The target was the S4 domain-containing protein YaaA from Streptococcus.

Target sequence: MNYKLFDEFITLQALFKELGIIHSGGAIKTFLLENQVVVNDEPEARRGRKLRVGDEIKVIGTEDVITILQPSPEEIKEHQADKLEKERVAQLVKKLNQEQKKHSKTKKEENKRKPIRFPGT

Starting minibinder sequence: SIYIDLEIFERLFALFVRKLRRRARHRGEPPPSEEELRRIYRILSREIRRNGVMRISDAREVLRRNGYDPSRIMEELIFDMEDFLREV

Backbone model:
């Protein structure tokens, strides 16, 4: 399988998360203990190993070979468009949740201002 | 927890469906089922339209109570949305 690298490098942990080999960064340590990972035919046990264009990654006992490739100009354009869209969505999320936070804070303040209870009420 | 409205959901859905498709290609697997994606979209968008907003933490329960059994596609999609929203 091929991975297109848009930055100078990707760490082994980030690569495996991106490809869905692990579901979280925290799972990488267990994965590396339970599996033999080879980078350019050398054993690798570091989650922070920097991988660059031209590197090959293999999990021993599987048929999967990951090759790090340079993206095409079209792939770079798509990546940049996705990055811009994520920035736009992040702004919308912040705005919406600031509004929801104000509403929730007002509700909490009203609830904390419960009337003083008098005996017999 | 983090609220999303319909516009945010539609944009996140499109973004992370593209990511799901790229991931399937990288693994040499078939693309995610269009029928399954359409069903997830309908259930969640309907919930958001009804209430104006939805908490992302409620997405799995909304799907479950509307008869959508857990799947790898659903878990990957919801996880990616949650991961993005956590960093906002």

All structures and binding outcomes described here were computed, not measured.

The first mutant, V53R/Y68I, replaced a binder loop valine resting on target L96 and a tyrosine with no stable target contact. The pair was predicted to be neutral, leaving the starting design as the incumbent, the best so far and the parent of the next mutant. Neither new residue engaged the target, suggesting that the valine contact was dispensable.

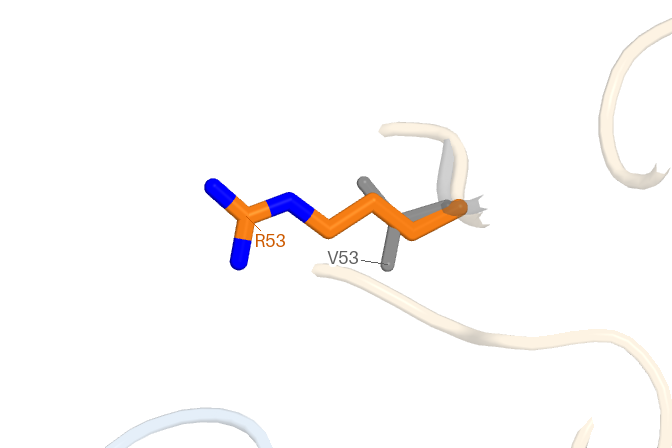
V53R, with no target residue near enough to draw; close-ups show old side chains in gray, new ones in orange and target residues in blue. Only one of the repeated predictions is pictured each time, with dashes for its possible hydrogen bonds; some don't hold up in repeat predictions, and the text doesn't count them.

In E7N/F84L, the original glutamate lay against target L92, and the phenylalanine spanned target K86, V89 and A90. Predicted binding was essentially unchanged. Binder N7 only grazed its partner and L84 reached only K86, so the ring's broad coverage appeared unnecessary.

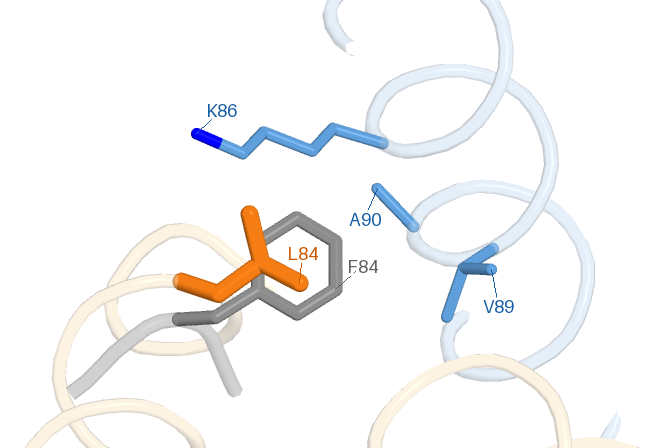
F84L beside target K86, V89 and A90.

D5Q/F84V changed the same phenylalanine and a loop aspartate touching target L96. The modelled interface deteriorated. Both new residues made only glancing contact, the binder shifted, its Y3 left target N97 and Q100, and its K19 lost a salt bridge to target E18. A short, β-branched valine may have suited the helix poorly, but neither substitution was tested alone.

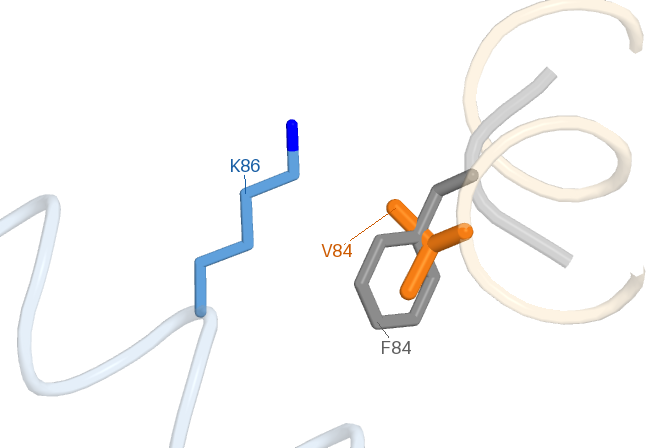
F84V beside target K86.

I8M/R23Y altered an isoleucine nestled among target L92, V93 and L96, and an arginine that touched target L19 and hydrogen-bonded to the E18 backbone. It ranked level with the incumbent. Methionine preserved the hydrophobic contacts and tyrosine bonded to the target L19 backbone instead, plausibly maintaining both roles despite losses nearby.

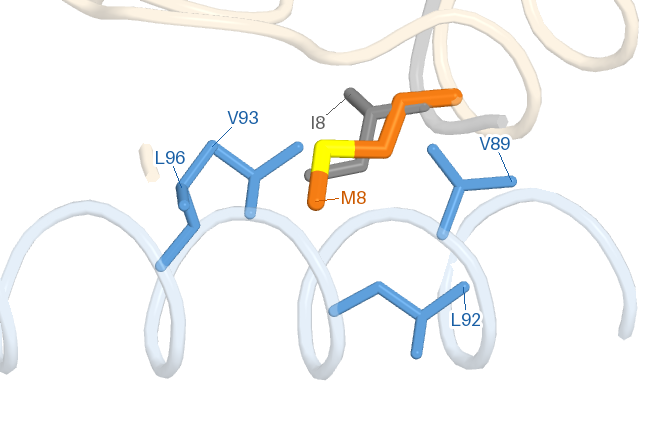
I8M among target V89, L92, V93 and L96.

R18K/F84N exchanged an arginine paired with target D82 and again removed the ring covering target K86, V89 and A90. The computed outcome was a tie. Lysine kept the salt bridge, while asparagine merely brushed K86, further evidence that binder position 84 did not require a large hydrophobe.

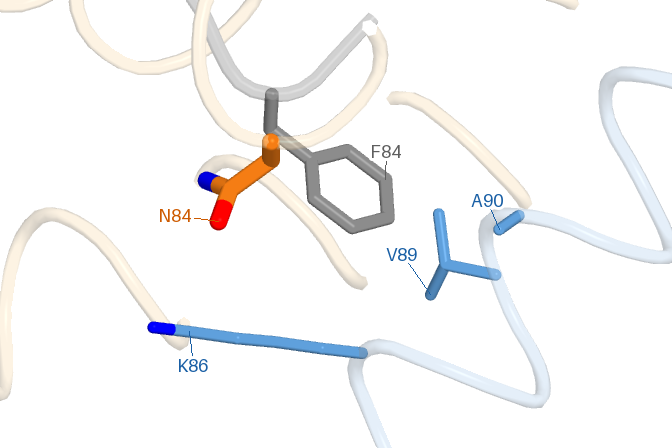
F84N beside target K86, V89 and A90.

R18E/R22Q removed both binder arginines that bridged to target D82. Predicted binding held steady. Neither replacement kept a stable target contact; perhaps these salt bridges had gained little over the cost of stripping water from their charges.

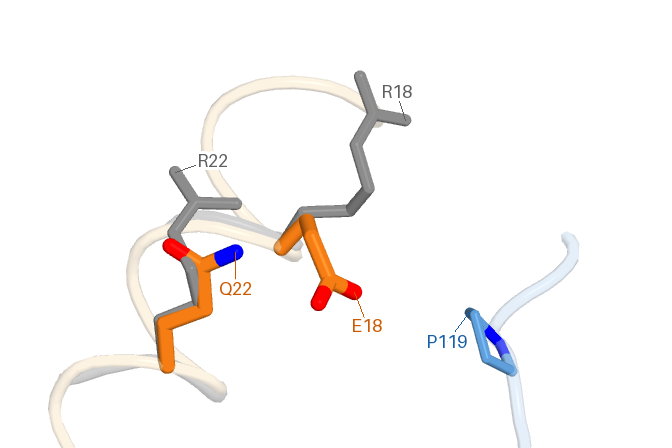
R18E and R22Q, with target P119.

S1A/R11K changed a serine skimming target N97 and an arginine that bridged to target E85, touched V89 and lay near the like-charged R88. The ranking did not move appreciably. Alanine remained marginal, while lysine retained the bridge and lay along target V89 and L92, apparently an adequate substitute.

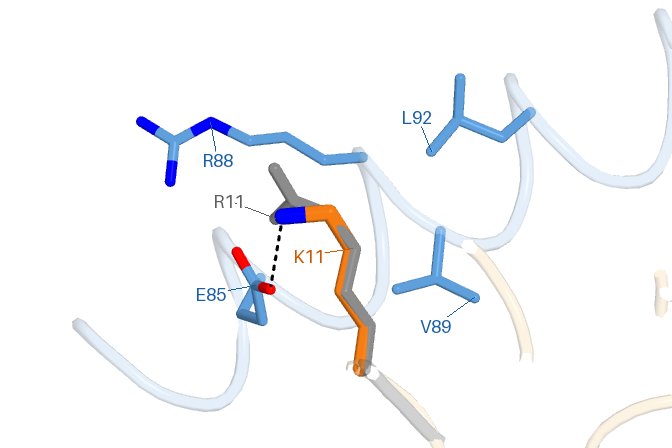
R11K with target E85, R88, V89 and L92.

D5F/H26Y put aromatic rings in place of the aspartate on target L96 and a histidine just reaching target M1, N2 and L19. It matched the incumbent in silico. Phenylalanine kept the L96 contact, and tyrosine lay against target N2, Y3, K4 and L19, forming a backbone hydrogen bond with N2. However, the binder shifted and lost the contacts of its own Y3 and K19, possibly cancelling the gains.

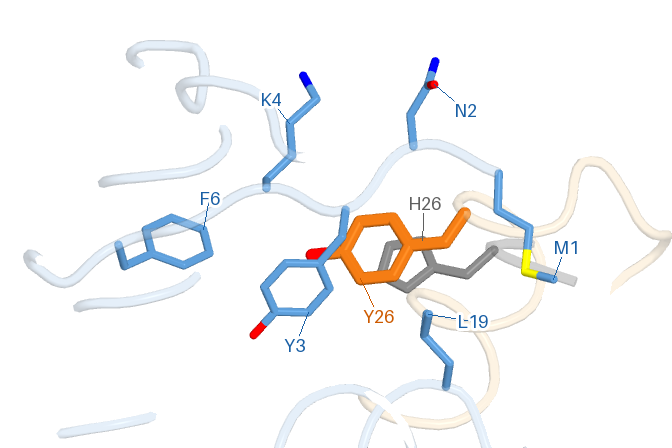
H26Y with target M1, N2, Y3, K4, F6 and L19.

R11K/L12K altered the arginine paired with target E85 and the adjacent leucine, both of which touched target V89. Predicted binding was far weaker, and the binder could not be placed reliably. Since R11K had been tolerated, the likely cause was L12K, which would press a charge against a hydrophobic surface.

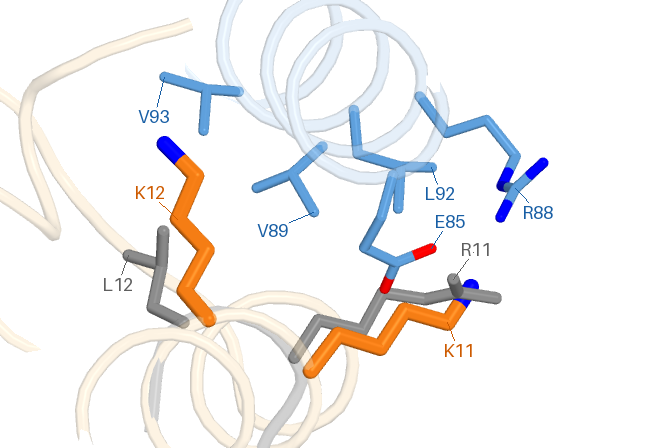
R11K and L12K overlaid on the incumbent's pose, with target E85, R88, V89, L92 and V93.

I8M/V88T revisited the isoleucine on target L92, V93 and L96 and changed the terminal valine on target A90, V93 and K94. The modelled interface was no better or worse. Both replacements kept those partners, threonine probably because it resembles valine in shape, although binder D5, E7 and V53 lost contact.

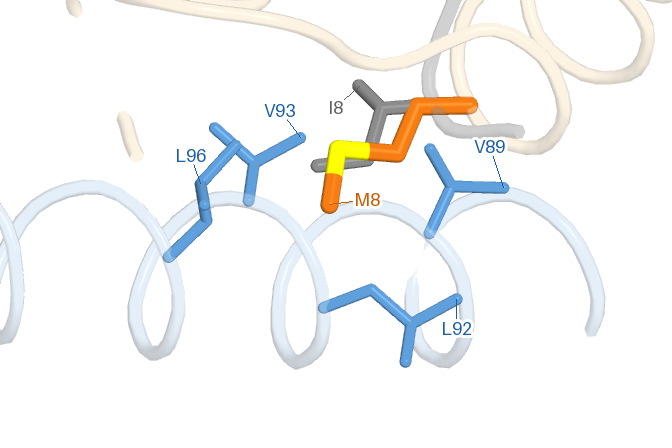
I8M beside target V89, L92, V93 and L96.

R18N/R27F replaced one arginine paired with target D82 and another hydrogen-bonded to the target L19 backbone. The combination was predicted to be neutral. Both interactions disappeared, but phenylalanine met target M1 and binder H26 bonded to the target N2 backbone, which may have compensated.

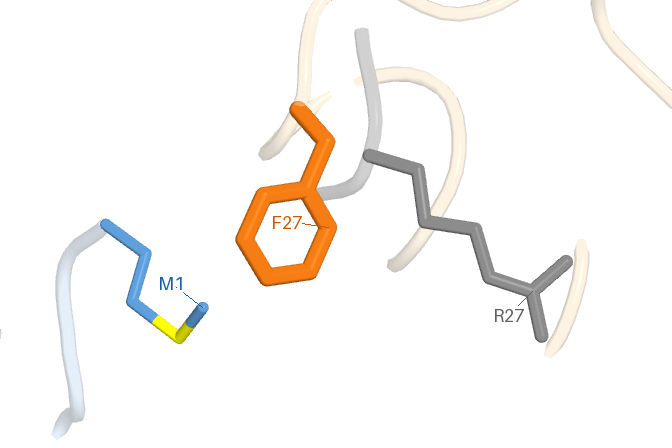
R27F beside target M1.

L12M/R22H changed the leucine on target V89 and an arginine bridging to target D82. It ranked alongside the incumbent, still the starting design. Histidine made no lasting contact and methionine only grazed V89, suggesting that staying nonpolar mattered more at binder position 12 than close packing.

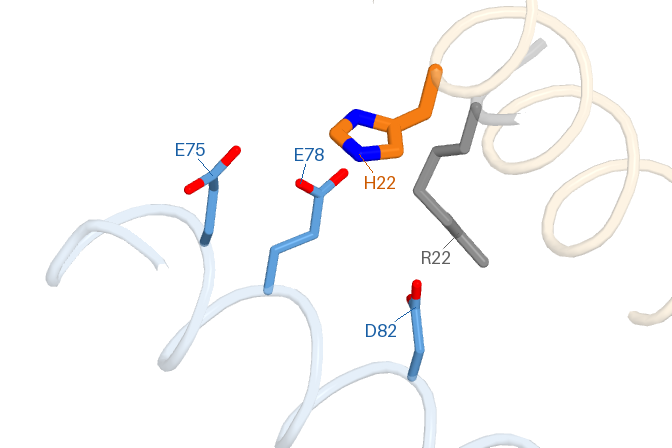
R22H with target E75, E78 and D82.

In Y3F/E7D, the original tyrosine touched target Q100 and made a backbone hydrogen bond to N97, while the glutamate rested on target L92. Predicted binding stayed about the same. Phenylalanine preserved both interactions, implying little need for the hydroxyl, and the shorter aspartate scarcely reached L92.

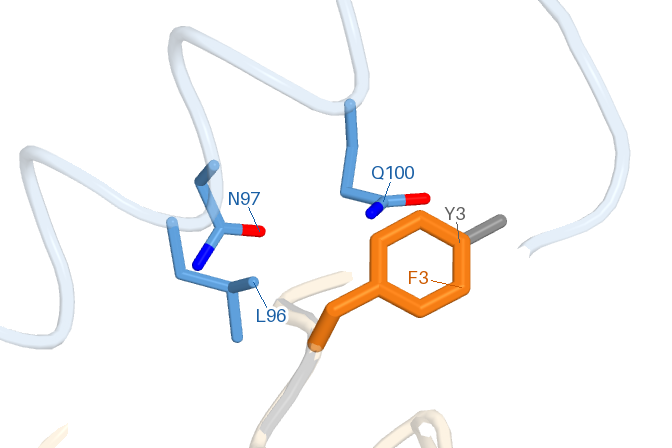
Y3F with target L96, N97 and Q100.

S1N/H26A replaced two lightly engaged residues, the serine near target N97 and the histidine near target M1, N2 and L19. This mutant outperformed the starting design in silico and became the incumbent. Binder N1 remained peripheral, whereas A26 formed a backbone-to-backbone hydrogen bond with target N2. A small, helix-favoring alanine may have eased the approach of the two chains, although its effect was not separated from that of S1N.

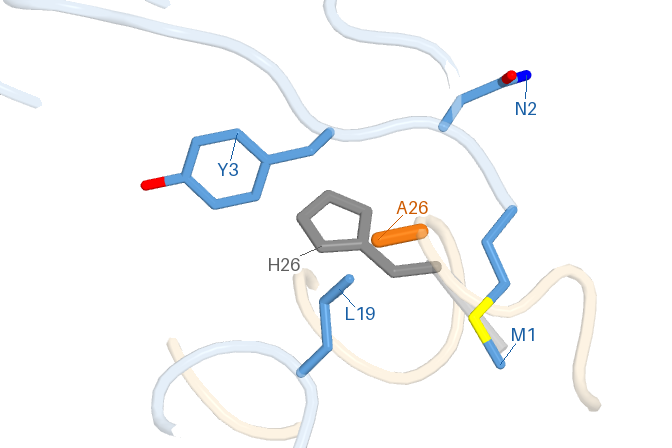
H26A with target M1, N2, Y3 and L19.

On this background, R18N/R27W removed an arginine paired with target D82 and another that touched target M1 and bonded to the L19 backbone. The mutant ranked worse. Asparagine disengaged, tryptophan lay on M1 and L19 without the hydrogen bond, and binder R23 and A26 lost their bonds to the target backbone. As R18N had been tolerated earlier, the bulky indole may have disturbed this end of the interface.

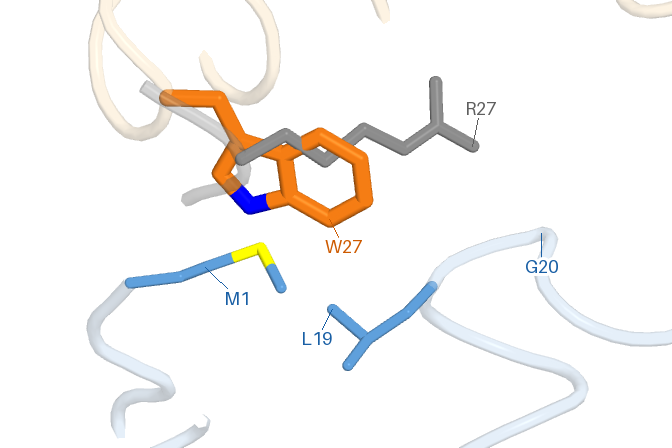
R27W with target M1, L19 and G20.

I56M/F79R changed an isoleucine with no persistent target contact and a phenylalanine lying against target K17 and H23. The modelled interface improved, and both substitutions were carried forward. Binder M56 stayed out of contact, while R79 both rested on target H23 and hydrogen-bonded to it. Arginine's long stem and polar tip could explain the gain, though an indirect contribution from methionine remained possible.

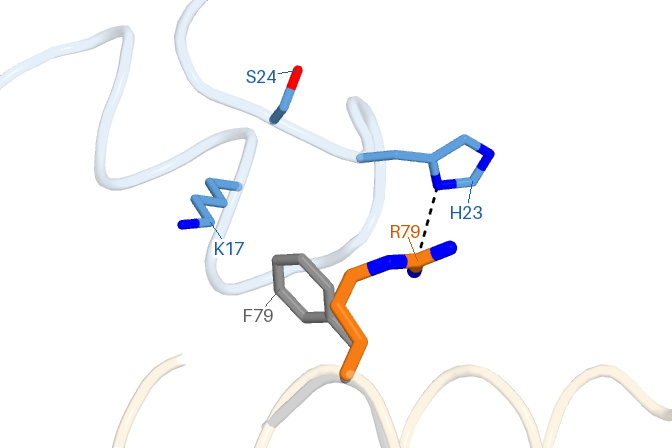
F79R with target K17, H23 and S24.

L15Y/R27K altered the new incumbent at a leucine seated among target D82, E85 and K86, and at the arginine contacting target M1 and L19. Predicted binding was much weaker. Tyrosine lost the E85 contact, lysine lost the bond to L19, and binder R79 no longer bonded to target H23. The ring may have fitted the leucine's site poorly, but R27K could have shared the blame.

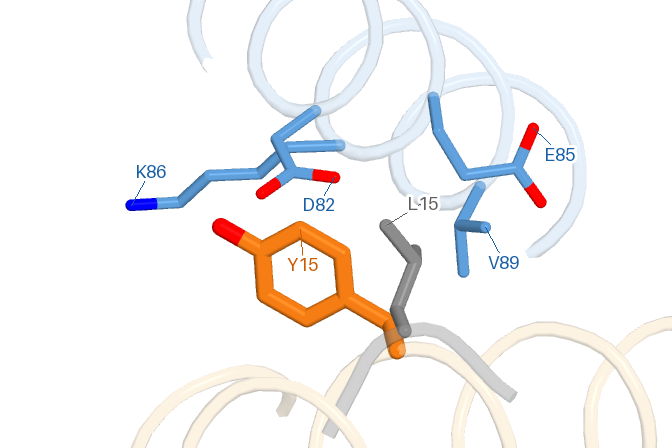
L15Y among target D82, E85, K86 and V89.

Y3V/R27K combined the same arginine substitution with replacement of the tyrosine at target N97 and Q100. It underperformed the incumbent in silico. Valine kept those contacts and added target L96, and this time lysine retained both of the arginine's interactions. Apart from binder F16 leaving target K86, the contacts offered little explanation.

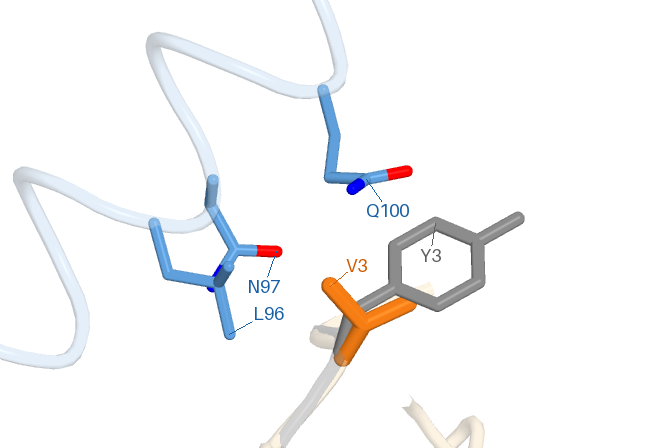
Y3V with target L96, N97 and Q100.

L12Y/A26G replaced the leucine on target V89 and the alanine bonded to target N2. The pair was predicted to be strongly deleterious. Both contacts survived, but binder R11, F16 and R22 lost contact with target V89, K86 and E78, respectively. Tyrosine may have crowded its neighbors, glycine may have loosened the helix, or both.

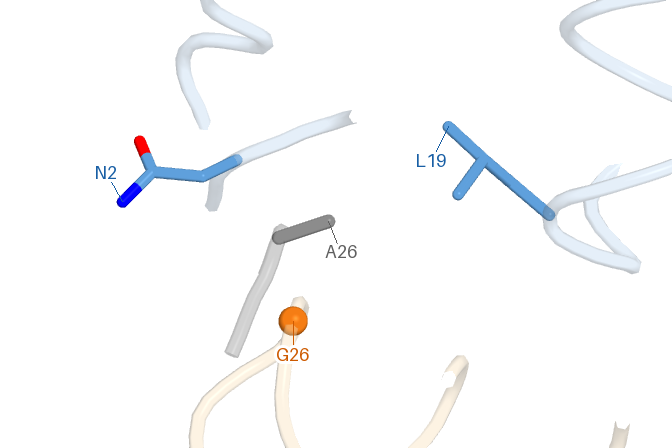
A26G beside target N2 and L19.

The best design overall carried S1N/H26A/I56M/F79R. It ranked far better than the start, and its interface was predicted with confidence.

Final sequence: NIYIDLEIFERLFALFVRKLRRRARARGEPPPSEEELRRIYRILSREIRRNGVMRMSDAREVLRRNGYDPSRIMEELIRDMEDFLREV

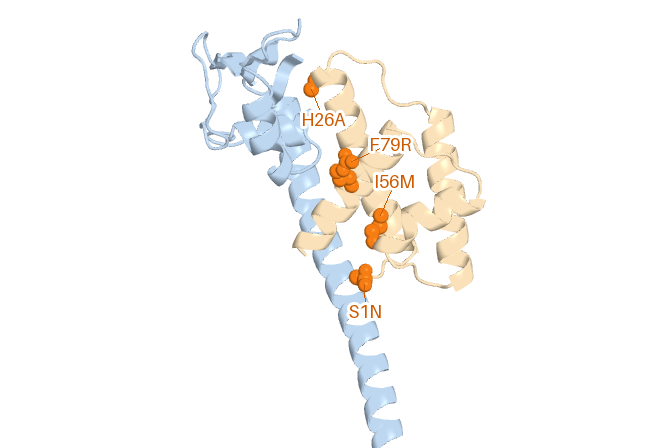
The final complex, with the target in pale blue, the binder in pale orange and the side chains of S1N/H26A/I56M/F79R as orange spheres.

Taken together, the predictions favored a binder that laid aliphatic side chains, I8, L12 and L15, along the target's helical surface from D82 to L96, supported by binder F84, L85 and V88 and an aromatic residue at position 3. Near target M1, N2 and L19, they favored alanine at binder position 26 and arginine at 27; opposite target H23, they favored an arginine at 79 able to pack and hydrogen-bond. These preferences were all inferred from paired substitutions.

Methionine was tolerated at binder positions 8 and 12, as were leucine and asparagine at 84, and the salt bridges to target D82 appeared expendable in the starting design. The changes most worth avoiding were charge at binder position 12 and bulky rings at 12 or 15. Glycine at 26, tryptophan or lysine at 27, glutamine at 5 and valine at 3 or 84 also appeared only in mutants with weaker predicted binding.